The starting design was a 75-residue minibinder that laid two helices against a mostly helical target, an RNA polymerase sigma factor 70 region 4 type 2 domain-containing protein from Acidobacteriota.

Target sequence: MNDFSPFGTSEAFYAAFSEYYPKLVSYARRFGAIYPEDITQESFVILMQREDKIDHPVAFLYGTVRTLALTERRPLKNQNISLEFIVDHGKEGDAYDALLSHEIRKEIQKLPVTFREAIWLFVVDGLSVREISHVLEIPEATVKTRIHRAKAQLRDQLNPGGHHAMV

Starting binder: GEEEKKKLEKEALKALKKTIEEMREAYKAGAPLDVVYGPVRVIYMYNIRVAEKNGVSTEKLRKAFSEFEKEVAKL

Modelled complex:
């Protein structure tokens, strides 16, 4: 048994689990995962099974959860599944209830799915642009553009009559 | 061989028991129960897979984890 190599120490693993387990469960649920807790635990097991160096363990966990959620659903439809990131399907009492109001979550849901996922990972999950680039498998420049456009669209949605220069 | 399988079994069980003990200490220090349970289950599942992949008995791993789950259920 290695000594938690991706995290360096057992103490770092426990701290990472405490911080990211609820975030990853919420992320899996927003992808429509049937068993989001099991998927999340699986992602940690898969990370620990890796014998190669993982430069971005948190991004690896998010990417793994995304893949497992999609794989979980394929047998049910036997067709390409439309990728849907559902912001407002989280449980009440989710760890993120205090981070965003219900109104803001509804407005994020109106964004194009590609902007929606990027802004959520950035604002709610607190991932860096580089980490999001690894999760979504897109260039960092594209991540920055999606976040910028998502913010601009949210401003317009939340303040439709306030396009004037307000102080 | 048989000697390598015995070593893997011992190492897997040692890792699980160490994690259980560290999580018991974390619980006594105030960690929430789900923060204590989750890491133990991850280490358990990992070591079960290592044992199965290598043809190693999982009986002792399953017993240790079952005893841990009974302990958690009483909290």
């Amino acid at each position: 048994m290695n000594d938690f190599s991706p995290f360096g120490t057992s103490e770092a693993f426990y701290a990472a689990f405490s911080e990211y387990y609820p975030k990853l469960v919420s992320y899996a649920r927003r992808f429509g995962a049937i068993y989001p807790e099991d998927i999340t635990q699986e992602s940690f097991v898969i990370l620990m099974q890796r014998e190669d160096k993982i430069d971005h363990p948190v991004a690896f966990l998010y990417g793994t959860v995304r893949t497992l959620a999609l794989t979980e659903r394929r047998p049910l439809k036997n067709q390409n599944i439309s990728l849907e990131f559902i912001v407002d399907h989280g449980k009440e009492g989710d760890a993120y209830d205090a981070l965003l109001s219900h109104e803001i979550r509804k407005e994020i849901q109106k964004l194009p799915v590609t902007f929606r996922e990027a802004i959520w990972l950035f604002v709610v999950d607190g991932l860096s642009v580089r980490e999001i680039s690894h999760v979504l498998e897109i260039p960092e420049a594209t991540v920055k553009t999606r976040i910028h456009r998502a913010k601009a669209q949210l401003r317009d949605q939340l303040n439709p009559g306030g396009h004037h220069a307000m102080v | 061989g048989e000697e390598e399988k015995k070593k893997l079994e011992k190492e897997a069980l040692k890792a699980l028991k160490k994690t259980i003990e560290e999580m018991r200490e974390a619980y006594k220090a105030g960690a929430p129960l789900d923060v204590v349970y989750g890491p133990v289950r991850v280490i358990y599942m990992y070591n079960i897979r290592v044992a199965e992949k290598n043809g190693v008995s999982t009986e002792k791993l399953r017993k240790a984890f079952s005893e841990f789950e009974k302990e958690v259920a009483k909290l």

The structures and binding effects described here, however plausible, were all computed, and none was measured.

The binder's second helix made most of the contacts. Its P39, V42 and I43 covered a hydrophobic patch formed by the target's F4, F13, Y14, F17, F44, V45 and M48. Alongside, binder M45 rested on target V45, and Y46 on target M48 and Q49. Binder R41 hydrogen-bonded to target Q41, and R49 formed a salt bridge with target E42. From the first helix, E22 and M23 met the target's Y14. Each step made replacements in the binder and was compared with the parent, the best design up to that point.

The first step combined E22L and V42A, and the variant ranked far lower, with no reliable placement on the target. Leucine could not keep the glutamate's hydrogen bond to target Y14, and alanine removed most of a side chain nestled among target F13, Q41, F44 and V45. Either loss could have been responsible.

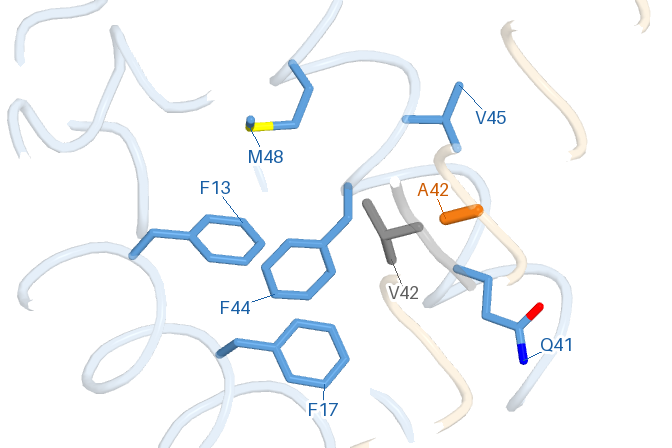
V42A among target F13, F17, Q41, F44, V45 and M48, with the old side chain gray, the new one orange and the target's residues blue. Throughout, dashed lines are the polar contacts of just the one model drawn; the text counts only contacts that most of the models share.

With E22Y and R49E, predicted affinity decreased. The tyrosine still lay against target Y14 but made no hydrogen bond to it. The new glutamate hydrogen-bonded to target Q49, giving up the arginine's salt bridge to target E42 and its contact with V45. An acid near E42 seemed a poor exchange, though the two replacements could not be separated.

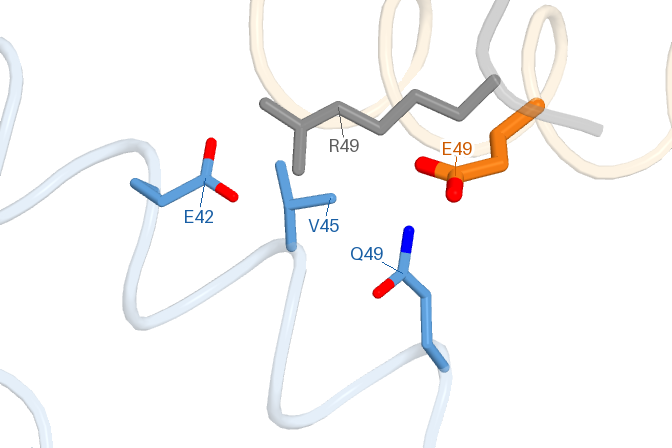
R49E beside target E42, V45 and Q49.

V42A was then made alone, and the design was far less likely to bind, by the model. Again no dependable complex emerged, so this replacement was sufficient to account for the first step. The valine's branched side chain probably filled a space between target F13, F44 and V45 that a single methyl group could not.

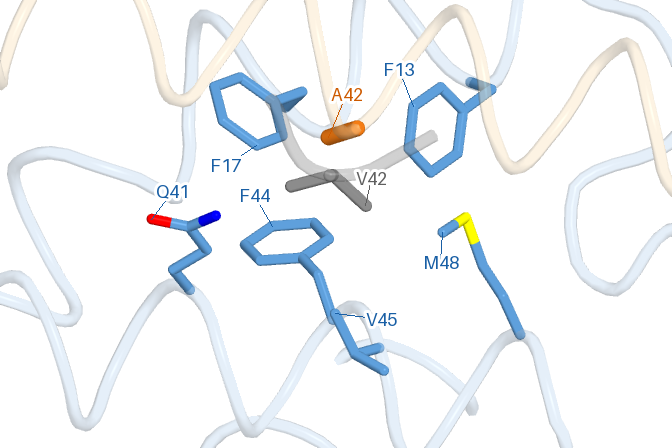
V42A with target F13, F17, Q41, F44, V45 and M48.

Y46N with N47D reduced predicted binding. Where the tyrosine ring had covered target M48 and Q49, asparagine only grazed the surface. The aspartate, at a position previously without a stable contact, gained a hydrogen bond to N2 in a target loop, while binder V35 came away from target S18. The new bond apparently did not repay the lost packing.

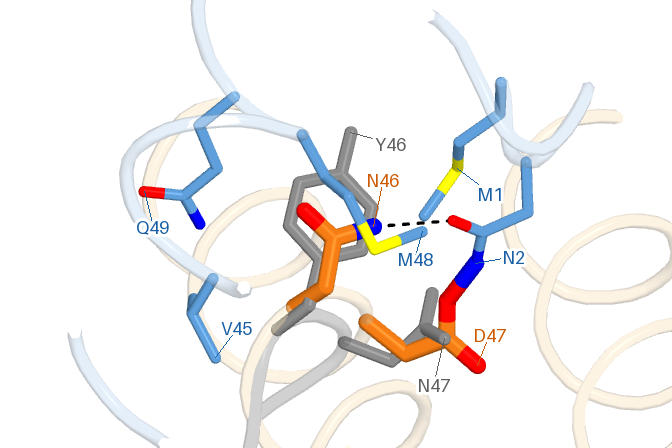
Y46N and N47D near target N2, V45, M48 and Q49.

The pair T19A and G38S ranked far lower, and the model could not settle on a bound arrangement. In the parent, T19 had only brushed target F4 and Y14, and G38 had just reached target F17. Such light contacts did not explain so large an effect.

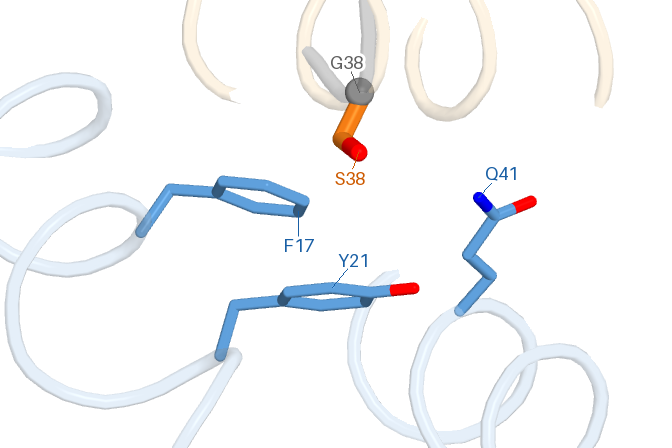
G38S near target F17, Y21 and Q41, with the variant laid onto the earlier design's pose.

After M45L, predicted binding was essentially unchanged, and the parent was kept. Methionine had packed against target V45, whereas leucine made only glancing contact with V45 and Q41. That packing seemed to contribute little.

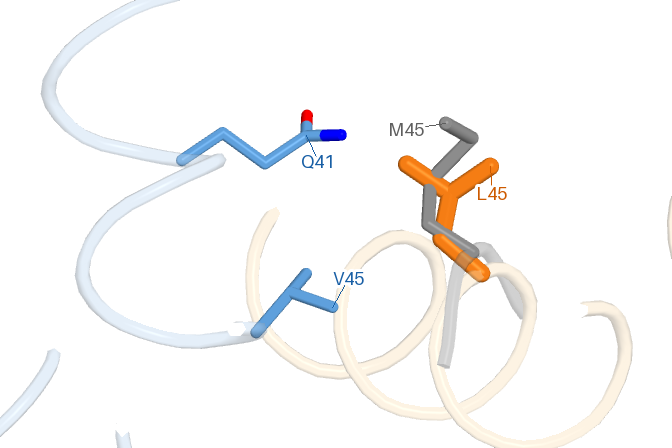
M45L next to target Q41 and V45.

G38S on its own improved predicted binding, and this variant became the parent. Serine sat against target F17 and Y21 and hydrogen-bonded to Y21, a plausible gain from putting a small hydroxyl-bearing side chain where there had been none. Binder V42 now also reached target F17, and K53 formed a salt bridge with target E51, although V35, P39 and R41 lost their packing on target S18, F13 and Q41, respectively. In hindsight, the earlier double replacement had probably suffered from T19A, alone or in combination with the serine.

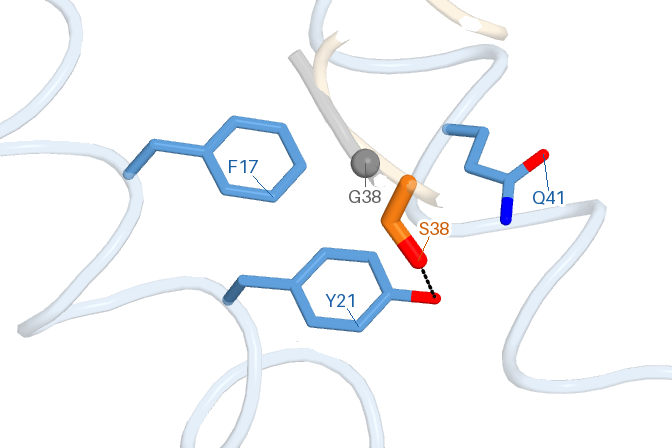
G38S with target F17, Y21 and Q41.

On this new parent, M45F and N47I made binding far less likely, by the model, and left no trustworthy pose. A rigid ring may have fitted poorly over target V45, where methionine had lain and leucine had been tolerated. Binder N47 had no lasting contact to lose, but an effect of the isoleucine could not be excluded.

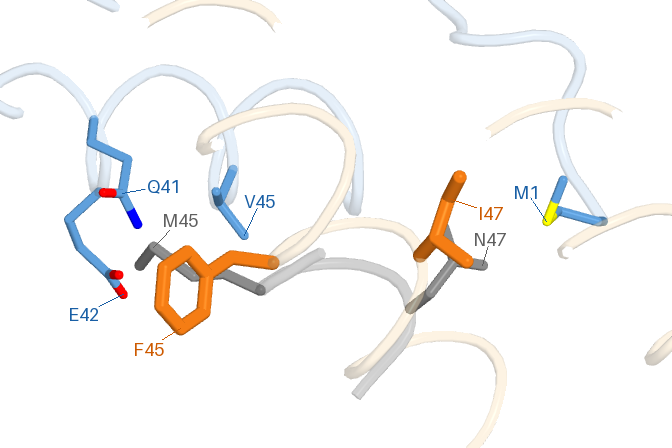
M45F and N47I near target M1, Q41, E42 and V45.

Predicted affinity decreased sharply with E11D and Y46E, and the binder could no longer be placed with confidence. Its E11 had scarcely reached target M1, whereas Y46 had lain across target M48 and Q49. Trading that ring for a charge beside a methionine was the likelier cause, though it was not tested alone.

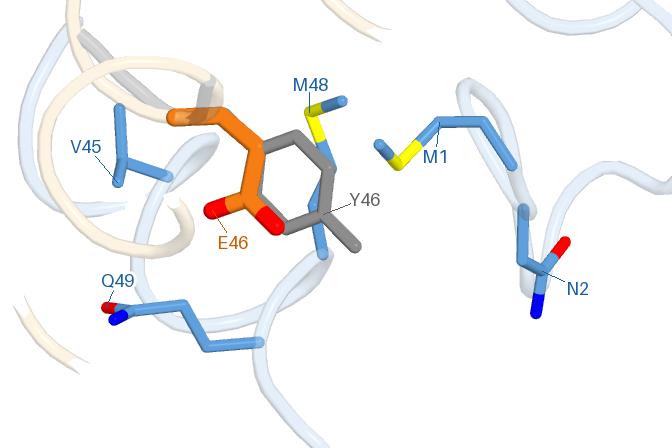
Y46E near target V45, M48 and Q49, with the variant laid onto the earlier design's pose.

A12G together with V42P ranked far lower, without a convincing complex. Binder A12 had made no consistent target contact, but V42 had been seated against target F17, Q41 and F44. Proline lacks the amide hydrogen needed within a helix, and glycine makes helices more flexible, so the fold may have suffered along with the packing.

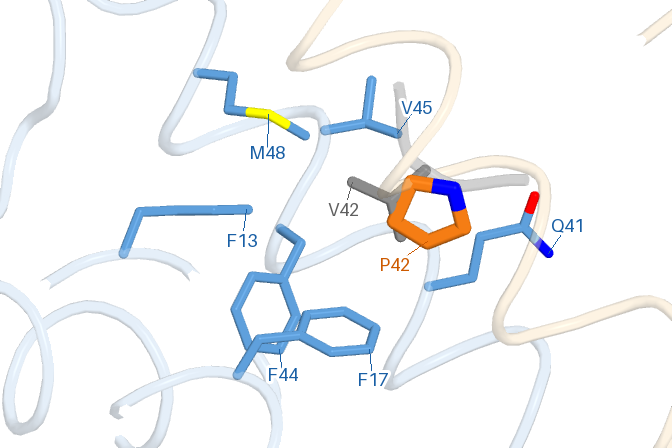
V42P among target F13, F17, Q41, F44, V45 and M48.

M45L was repeated, now with S38 present, and predicted binding again stayed about the same. Leucine once more made a lighter contact with target V45 than methionine had, suggesting that close packing there was dispensable. The parent retained methionine.

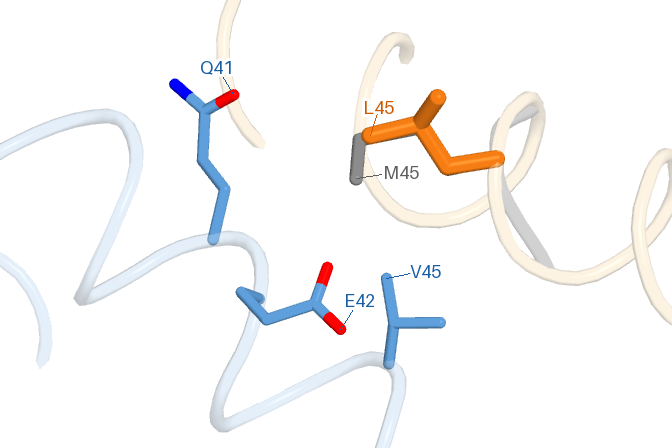
M45L beside target Q41, E42 and V45.

S38D and P39E greatly reduced predicted binding, and no pose was well supported. The serine had hydrogen-bonded to target Y21, and both it and the proline had rested on target F17. Two adjacent carboxylates would probably be costly to bury against this aromatic surface.

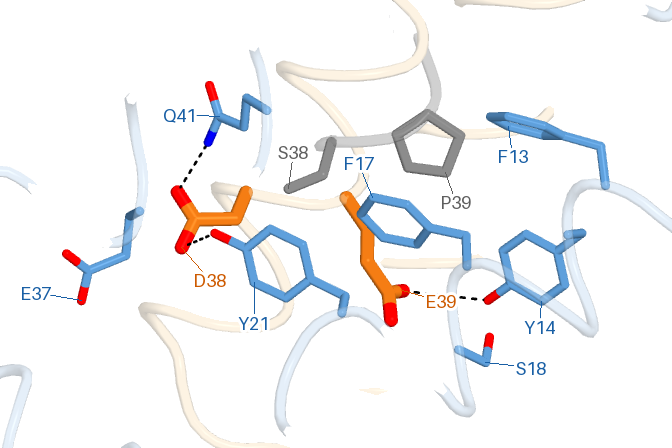
S38D and P39E near target F13, Y14, F17, Y21 and Q41.

With P39M and V42A, the variant ranked far lower. Methionine reached target F13 and F44 as well as the F17 that proline had touched, but alanine kept only a faint contact with F17. The binder shifted, losing the packing of T19 on target Y14 and the hydrogen bonds from E22 to target Y14 and from S38 to target Y21. A larger neighbor evidently did not substitute for the valine.

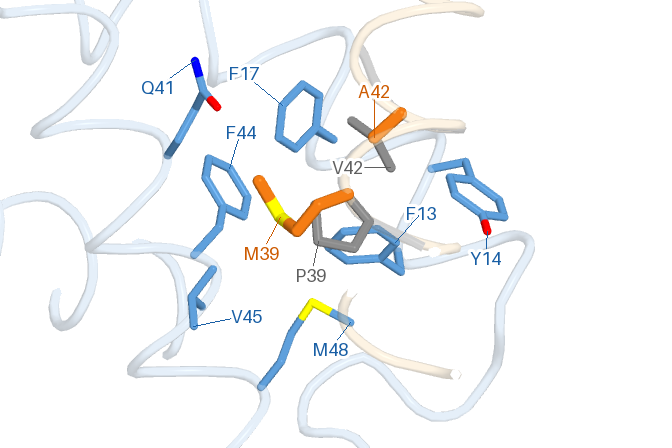
P39M and V42A with target F13, F17, F44 and V45, with the old binder laid onto the new pose.

The single replacement A15E decreased predicted affinity. Alanine had lain just within reach of target D3, and the longer glutamate pressed against it, bringing two negative charges together. Repulsion was the natural explanation.

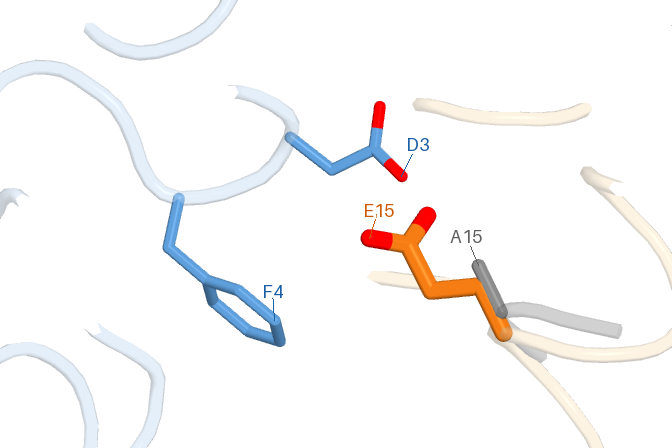
A15E next to target D3 and F4.

Y46V left the design less likely to bind, by the model. Valine touched target V45 and M48 but no longer Q49. Binder R41 lost a salt bridge to target D38, R49 lost a hydrogen bond to target Q49, and E22 came near the like-charged target E11. New contacts from binder K18 to target S10 and from S38 to target Q41 did not compensate. Hydrophobicity alone seemed insufficient at position 46, where the tyrosine's reach probably mattered.

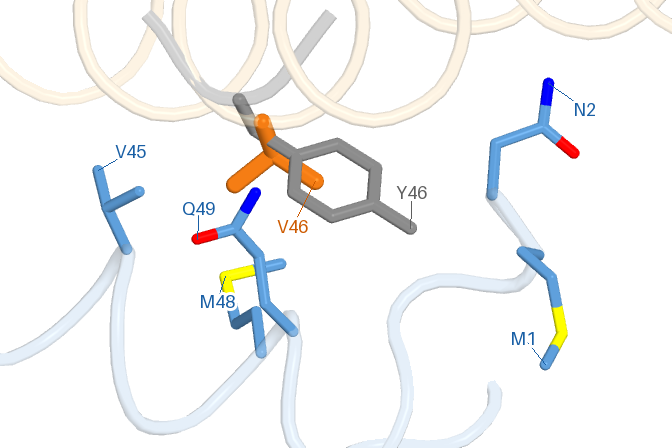
Y46V with target V45, M48 and Q49.

A26R and V35I improved predicted binding, and both were carried forward. Neither position had held a steady contact in the parent. Arginine now lay against target Y14, and isoleucine against target Y14 and P22, while binder S38 added packing on target Q41 and V42 on target V45. The longer side chains probably helped by covering more of the surface around Y14, though their separate contributions were unknown.

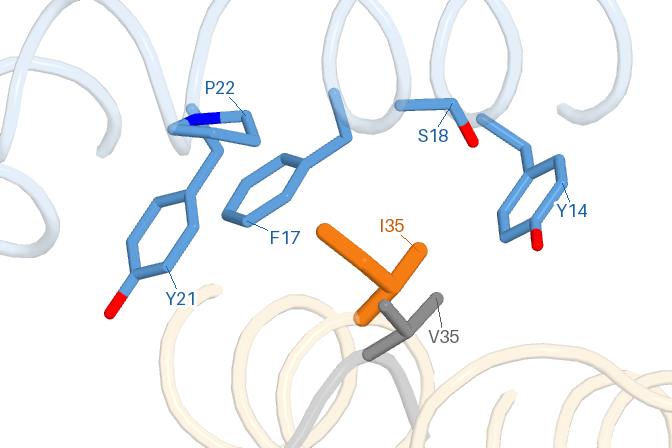
V35I near target Y14, F17, S18, Y21 and P22.

The best design overall therefore carried A26R, V35I and G38S. It ranked far higher than the start, and its interface was predicted with confidence.

Final binder: GEEEKKKLEKEALKALKKTIEEMRERYKAGAPLDIVYSPVRVIYMYNIRVAEKNGVSTEKLRKAFSEFEKEVAKL

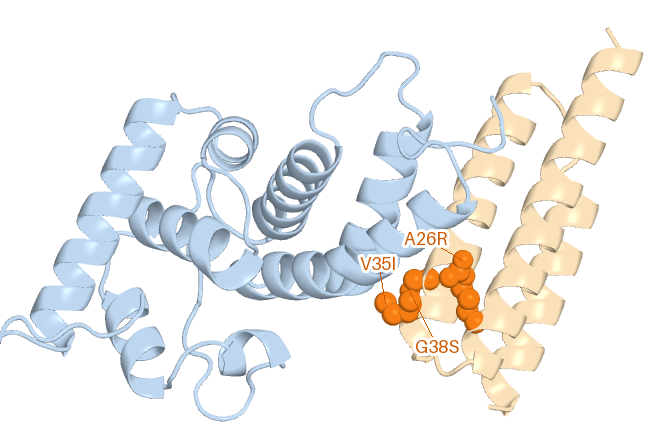
The whole final complex, with the target pale blue, the binder pale orange and the side chains that differ from the start as orange spheres.

For this target, the predictions favored a hydrophobic center with well-matched polar partners around it. Binder position 42 needed valine's bulk against target F17, Q41, F44 and V45, flanked by P39 on target F17 and I43 on target F13 and M48. Position 46 did best with a large aromatic spanning target M48 and Q49, and position 38 with a small serine able to hydrogen-bond to target Y21 and Q41. Binder M23, R26 and I35 covered target Y14, while position 45 accepted methionine or leucine. Around the edge, binder R41, R49 and K53 paired with the target's acidic D38, E42 and E51.

The predictions argued most directly against shrinking binder V42 or Y46 and against putting an acid at position 15, beside target D3. Less certainly, because they came from paired replacements, they also disfavored acids at binder positions 38, 39, 46 and 49, proline at 42, phenylalanine at 45 and the loss of T19.